Side-chain substitutions in a minibinder for a ClpX zinc finger protein

The target is a ClpX C4-type zinc finger protein from Achromobacter: MAKKTKVAAAAKKEVLICSFCGKHKNQVRNLLAGPGVSICNECIEAAVDLIDSAGWEVARTPTDKALFIADQDRLVARKSAMLALWRQQLAALTDGAPSRQDTALH

The starting binder has 91 residues: SRRLRRLRRARRRLERAARRLHNVDDPDEEERYWEEFAEAGREALRASVAVARFLDENPDDAEARAVLVEAYQALLAVIGLLGPKRFRVVN

Here is the predicted structure of the unmutated complex.
Amino acid sequence: MAKKTKVAAAAKKEVLICSFCGKHKNQVRNLLAGPGVSICNECIEAAVDLIDSAGWEVARTPTDKALFIADQDRLVARKSAMLALWRQQLAALTDGAPSRQDTALH
Amino acid sequence: SRRLRRLRRARRRLERAARRLHNVDDPDEEERYWEEFAEAGREALRASVAVARFLDENPDDAEARAVLVEAYQALLAVIGLLGPKRFRVVN
Repeated sequence: MAKKTKVAAAAKKEVLICSFCGKHKNQVRNLLAGPGVSICNECIEAAVDLIDSAGWEVARTPTDKALFIADQDRLVARKSAMLALWRQQLAALTDGAPSRQDTALH
Repeated sequence: SRRLRRLRRARRRLERAARRLHNVDDPDEEERYWEEFAEAGREALRASVAVARFLDENPDDAEARAVLVEAYQALLAVIGLLGPKRFRVVN
């Protein structure tokens, strides 16, 4: 019997289509591409929304719901800190860049 | 429910494949583990889609929702574990 030669170069291909929803990378803001699978920003957001909603429902007692909210507060605080950093970086790029960046190149 | 057992099995397979790929040192094993992860990922996604479609028709099925949540949590954790070495943003 002839031996099968697997020609499976497909495992090295970058997937340009979201594996979850089928949208092309041009139809979404971002596509996160990994080994043989891809997921777009919209599907990531939907997955996070489902996880968060389930966490609220699984938290049965007032204490557990309070802990769930505290967890969400930490995530919001982290995002806020990231935004503050990015705003500082943007300000540095626009505030003094022209006078500083070119004077050393004469 | 065969659908839910399939997704749970696929989730565990994905997690194992991700750990192997994350920890690999031998270049020959790395190629094999890469292919194993890719196949595990495709199966987990197919099984997830099947459960998601089931939930569209059965929106009050709490067990199916919990199994899908477990699968999505695992997928996101695997992406974080493997990080930019294995996953990158394409515009």

The site is largely nonpolar. Helix 2 of the binder lies against target loop residues S19, F20 and P35. Helix 3 meets target F20 and L32, along with a helical patch formed by A47, L50 and I51. The binder's C-terminal loop runs beside a target strand, where binder R88 and V90 form backbone hydrogen bonds with target A33 and L31, respectively. All structures and effects described here are computed, and none rests on a measurement.

Mutant 1. Due to A38H, the predicted interaction is severely undermined. Binder A38, in helix 2, only grazes target P35, G36 and V37. With histidine there, the binder cannot be placed reliably on the target, so no new contacts can be described. A rigid, polar ring may be hard to accommodate against this turn of the target chain. The starting design is retained.

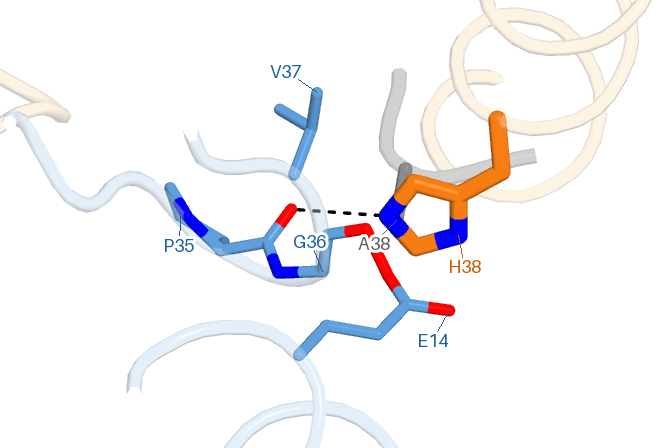
Binder substitution A38H, with the old side chain in gray, the new one in orange, and target E14, P35, G36 and V37 in blue. Dashes in these pictures mark polar contacts in a single prediction; a bond that most other predictions lack is treated as absent in the text.

Mutant 2. G41V is worth a look, because it impairs predicted binding. Binder G41, in helix 2, makes only slight contact with target V37. Valine rests against that residue, and binder F87 gains a contact with it too. The added contacts do not explain the loss, although a branched side chain may crowd a place where glycine lets the helix approach closely. Glycine stays.

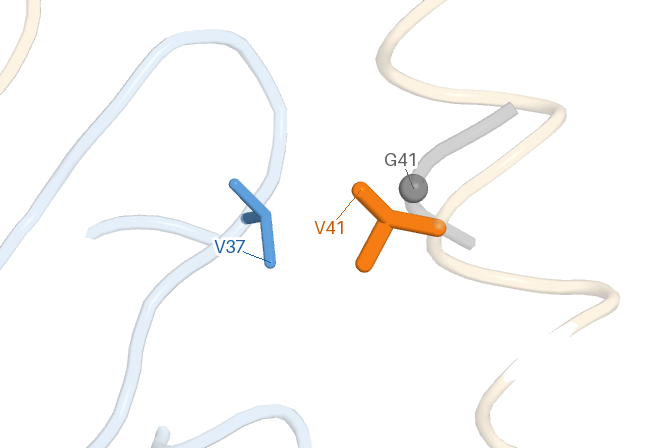
Binder substitution G41V beside target V37.

Mutant 3. With W34E on the binder, predicted affinity increases relative to the starting design. The tryptophan, in helix 2, lies against target P35, whereas glutamate hardly reaches it, so the contacts alone do not account for the gain. One possibility is that this position is exposed enough to suit a charged, well-solvated side chain better than a large aromatic one. W34E is carried forward in the best design so far.

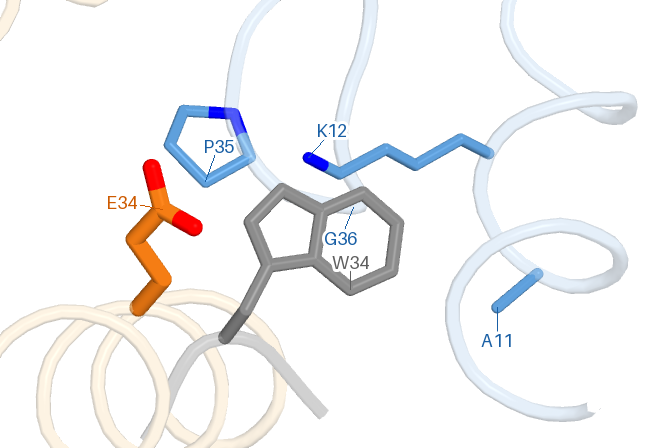
Binder substitution W34E with target A11, K12, P35 and G36.

Mutant 4. Compared with the best design so far, R86A is predicted to be about equivalent. Binder R86, in the C-terminal loop, touches target P35, and alanine does so as well, although neighboring binder F87 loses its own contact with that proline. The length and positive charge of arginine appear to contribute little here. The substitution is not kept.

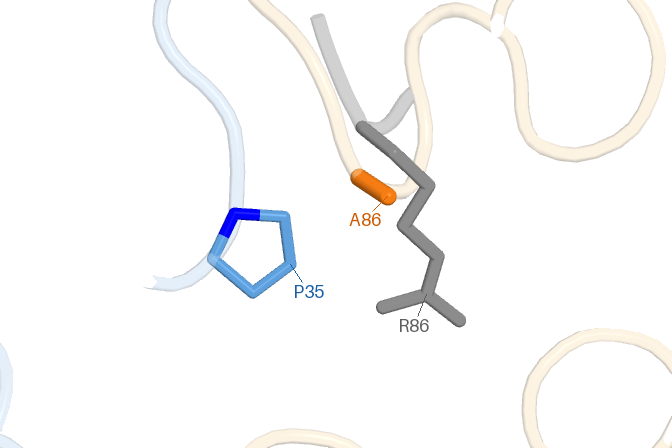
Binder substitution R86A next to target P35.

Mutant 5. When R86Y is present, the binder's predicted grip on the target holds. Tyrosine takes over the arginine's contact with target P35, while elsewhere binder A66 parts from target V58. Aromatic rings often stack well on proline, but no advantage emerges here. Since charged, small and aromatic residues fare alike, this loop position seems permissive. Arginine remains.

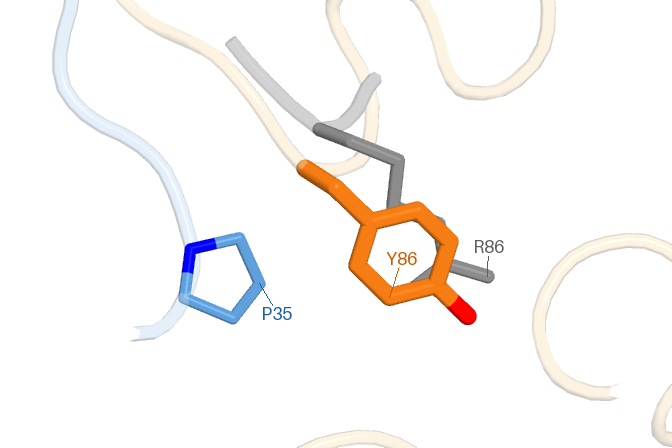
Binder substitution R86Y next to target P35.

Mutant 6. The predicted effect of L45A on binding is positive. Binder L45, in helix 2, contacts target S19, F20 and V37. Alanine gives up V37 but keeps the other two, and new contacts appear along the helix: binder A38 with target P35, binder R42 with target G36, and binder S48 with target F20. The likely reading is that leucine props the helix away from the target and a methyl group lets it settle. L45A joins W34E in the best design so far.

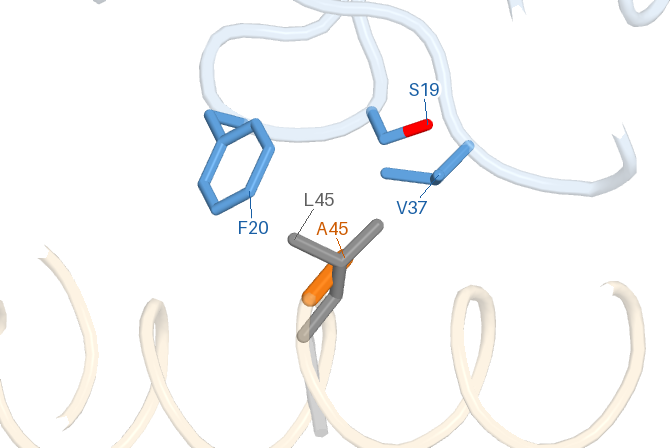
Binder substitution L45A with target S19, F20 and V37.

Mutant 7. Due to A45H, the modelled interaction is greatly weakened. Like alanine, histidine touches target S19 and F20, and it adds a hydrogen bond to the S19 backbone. However, binder A38 shifts from target P35 to G36, binder R42 loses target G36, and binder S48 loses target F20. Together with the result for leucine, this suggests that bulk at position 45 disturbs the seating of helix 2, at a cost that a local hydrogen bond cannot repay. Alanine is retained.

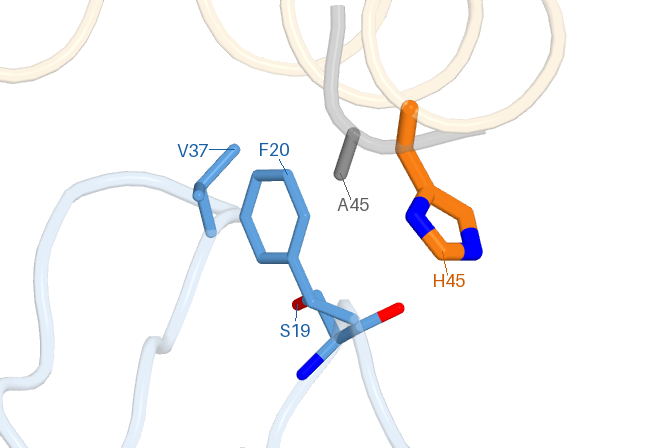
Binder substitution A45H with target S19, F20 and V37.

Mutant 8. V49L is worth a look, because it hardly moves predicted binding. Binder V49, in helix 2, sits against target F20. Leucine, though larger, only brushes the ring, and the contacts of binder A38 with target P35 and binder R42 with target G36 disappear. A longer side chain therefore need not make a closer contact. Why these losses cost so little is unclear, and valine stays.

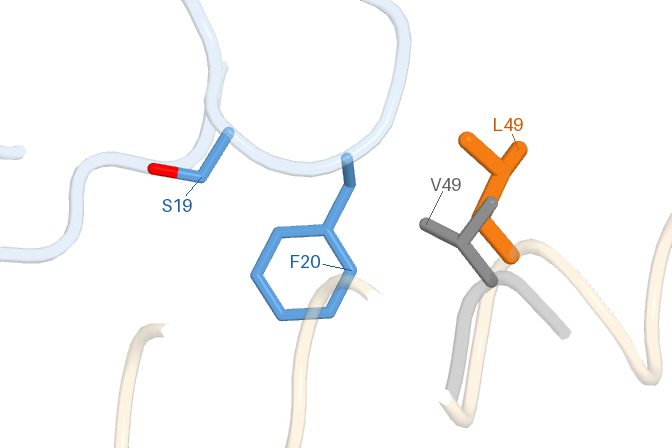
Binder substitution V49L near target S19 and F20.

Mutant 9. With E70A on the binder, computed affinity roughly matches that of the best design so far. Binder E70, in helix 3, just reaches target V58, and alanine has no persistent partner. Binder A66 and V69 also lose target V58, but V69 picks up target I51 and A54, and binder R65 forms a salt bridge with target E57. The helix appears to trade one set of contacts for another of similar value. The substitution is not adopted.

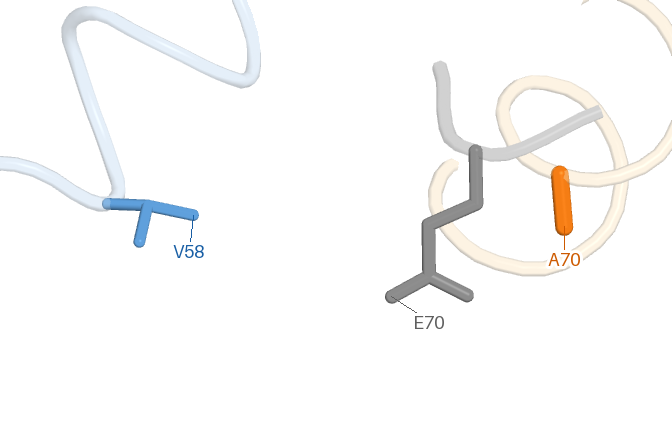
Binder substitution E70A near target V58.

Mutant 10. Against the best design so far, L75F is about equivalent in predicted binding. Binder L75, in helix 3, meets target F20, and phenylalanine extends to target V37 as well. Binder V69 gains target I51, and binder N91 forms a hydrogen bond to the backbone of target L31. Meanwhile, binder R42, R65 and A66 lose target G36, A54 and V58, respectively. The larger nonpolar group seems to fit without net benefit, and leucine is kept.

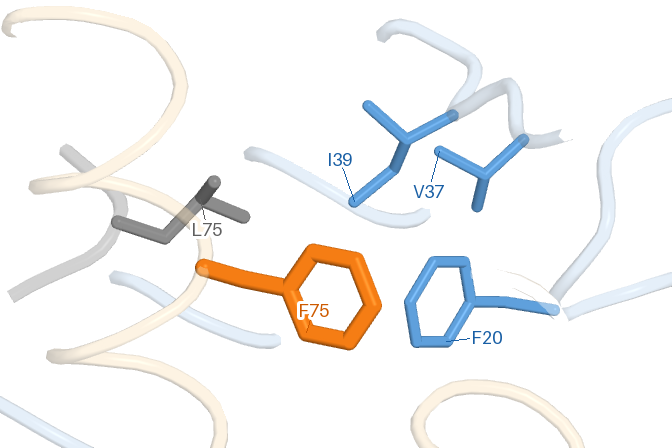
Binder substitution L75F with target F20, V37 and I39.

Mutant 11. When R88F is present, the binder's hold is expected to stay much the same. The salt bridge that binder R88 makes with target E14 in the starting design is already absent, leaving its backbone hydrogen bond to target A33. Phenylalanine preserves that bond and also leans on A33, while binder V69 gains target I51. This loop position probably acts mainly through its backbone, which either residue can supply. Arginine stays.

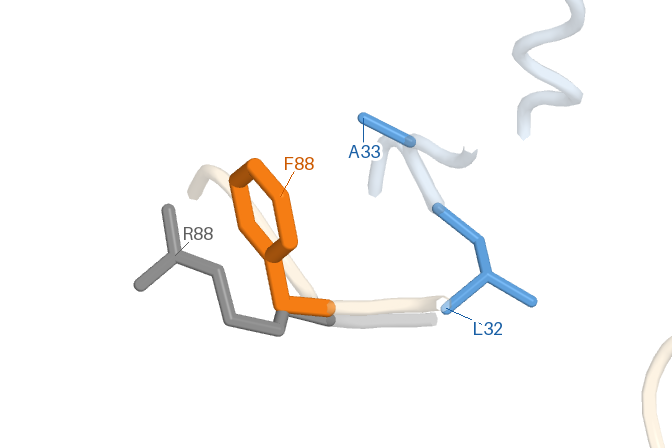
Binder substitution R88F beside target L32 and A33.

Mutant 12. The computed effect of A38L on binding is positive. Alanine at this helix 2 position contacts target P35, whereas leucine covers both P35 and G36. Binder R42 gains a contact with target E14 and a backbone hydrogen bond with G36. In helix 3, binder V69 gains target I51, binder R65 loses target A54, and binder A66 and V69 lose target V58. Size alone is thus unlikely to explain the histidine result, and a flexible, nonpolar side chain may simply suit this turn better. The comparison is imperfect, because A38H was made without W34E and L45A. A38L is carried forward with those two.

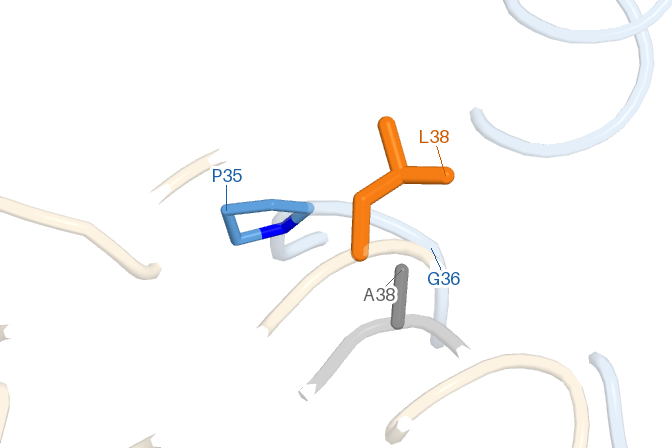
Binder substitution A38L beside target P35 and G36.

Mutant 13. Due to L75G, the predicted interaction is sharply undermined. In the best design so far, binder L75 bridges target F20 and V37, and glycine makes no lasting contact. Binder F87 gains target P35, but binder E34 loses it, and binder R42 loses both its contact and its hydrogen bond with target G36. Removing the side chain probably leaves a gap in the hydrophobic interface, and glycine may also destabilize helix 3. Leucine is retained.

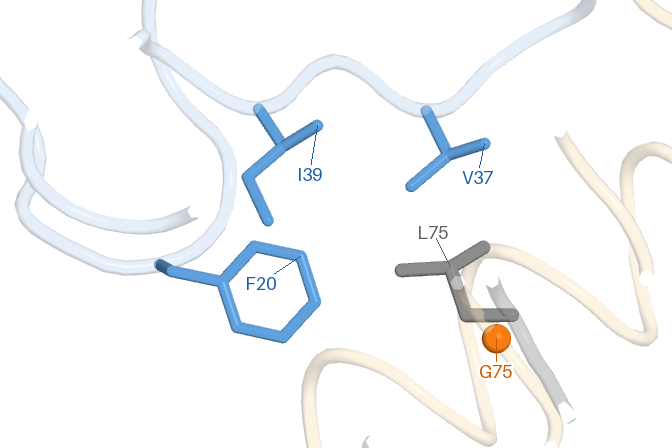
Binder substitution L75G with target F20, V37 and I39.

Mutant 14. L76V is worth a look, because it impairs modelled binding. Binder L76, in helix 3, lightly touches target V48 and I51. Valine has no stable contact with the target, and no other contacts change. Even this light contact may be useful, or the β-branched valine may support the helix less well than leucine does. The contacts cannot distinguish these explanations, and leucine stays.

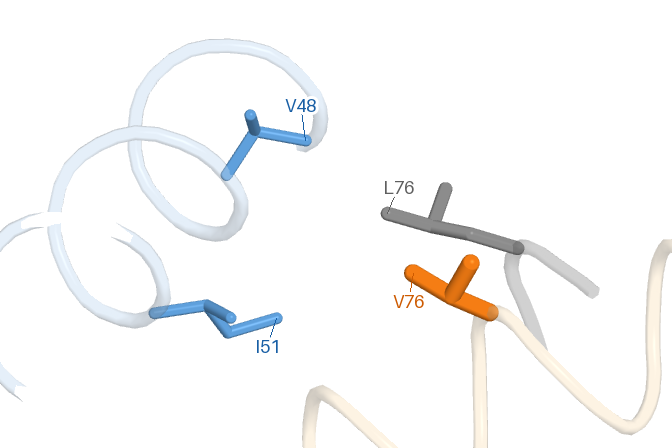
Binder substitution L76V near target V48 and I51.

Mutant 15. With V90Y on the binder, predicted affinity is about level with the best design so far. Tyrosine keeps this loop position's contact with target K25 and its backbone hydrogen bond with target L31, and it reaches target L16 and A33 too. Binder R65 replaces V69 against target A54, while binder A66 and V69 regain target V58. As at position 88, the backbone pairing seems to matter more than extra side-chain surface. Valine remains.

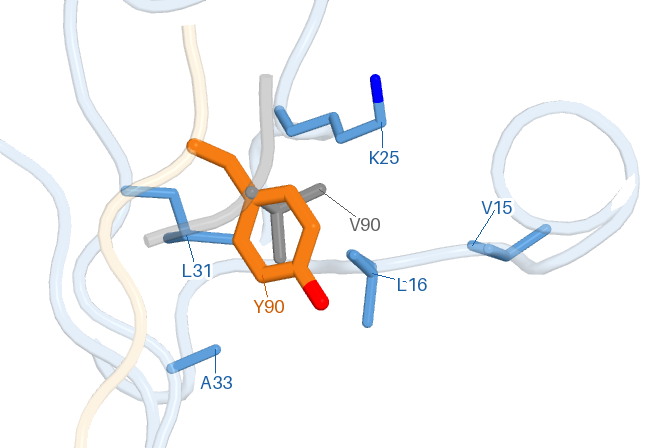
Binder substitution V90Y with target V15, L16, K25, L31 and A33.

Mutant 16. Compared with the best design so far, L75A is predicted to bind more weakly. Alanine loses the leucine's contacts with target F20 and V37. Binder R42 also separates from target E14 and G36, losing its backbone hydrogen bond, while binder R86 gains target P35. The penalty is smaller than with glycine, perhaps because alanine keeps a methyl group and favors a helix. Taken together, the residues tried here point to a need for a large nonpolar side chain, and leucine is kept.

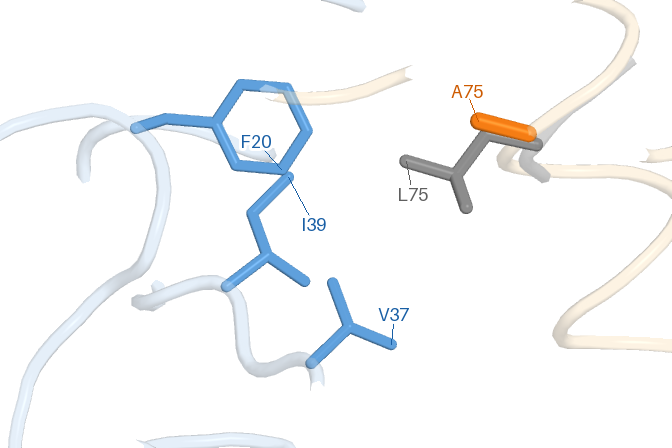
Binder substitution L75A with target F20, V37 and I39.

The best design overall is mutant 12, which combines W34E, A38L and L45A and is predicted to bind far better than the starting design. Its interface is modelled with confidence.

Its sequence is: SRRLRRLRRARRRLERAARRLHNVDDPDEEERYEEEFLEAGREAARASVAVARFLDENPDDAEARAVLVEAYQALLAVIGLLGPKRFRVVN

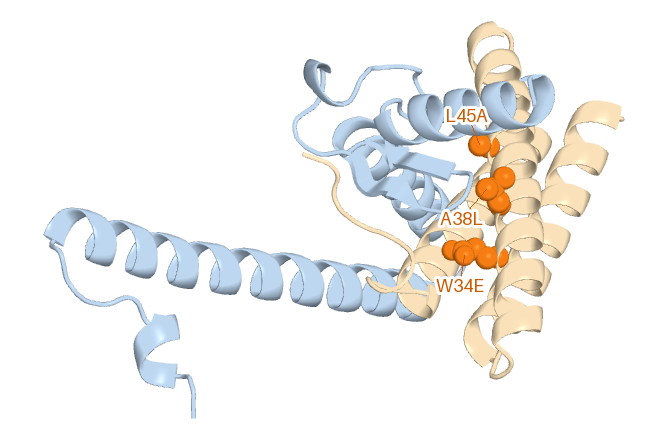
The final complex, with the target in pale blue, the binder in pale orange, and the side chains that differ from the start as orange spheres.

The predictions favor a binder that covers target F20 and V37 with a large hydrophobic side chain at position 75, either leucine or phenylalanine. Binder A45, S48, V49 and Y72 complete the surroundings of F20. Binder R65, L68, V69, Y72 and Q73 cover the target helix around L50 and I51, and binder I79 and F87 meet target L32, although none of these is tested by substitution. In the C-terminal loop, positions 88 and 90 pair with the target strand through their backbones and accept aromatic side chains without clear gain, while position 86 tolerates varied chemistry.

Along helix 2, the predictions favor glycine at 41, alanine at 45, leucine at 38 against target P35 and G36, and glutamate over tryptophan at 34. In this arrangement, binder R42 forms a backbone hydrogen bond with target G36 and a salt bridge with target E14. The predictions disfavor histidine at 38, bulky residues at 45, valine at 41 or 76, and alanine or glycine at 75. Added contact alone is a poor guide against this target, which appears to reward side chains that fill the space around F20 and V37 while letting helix 2 lie close.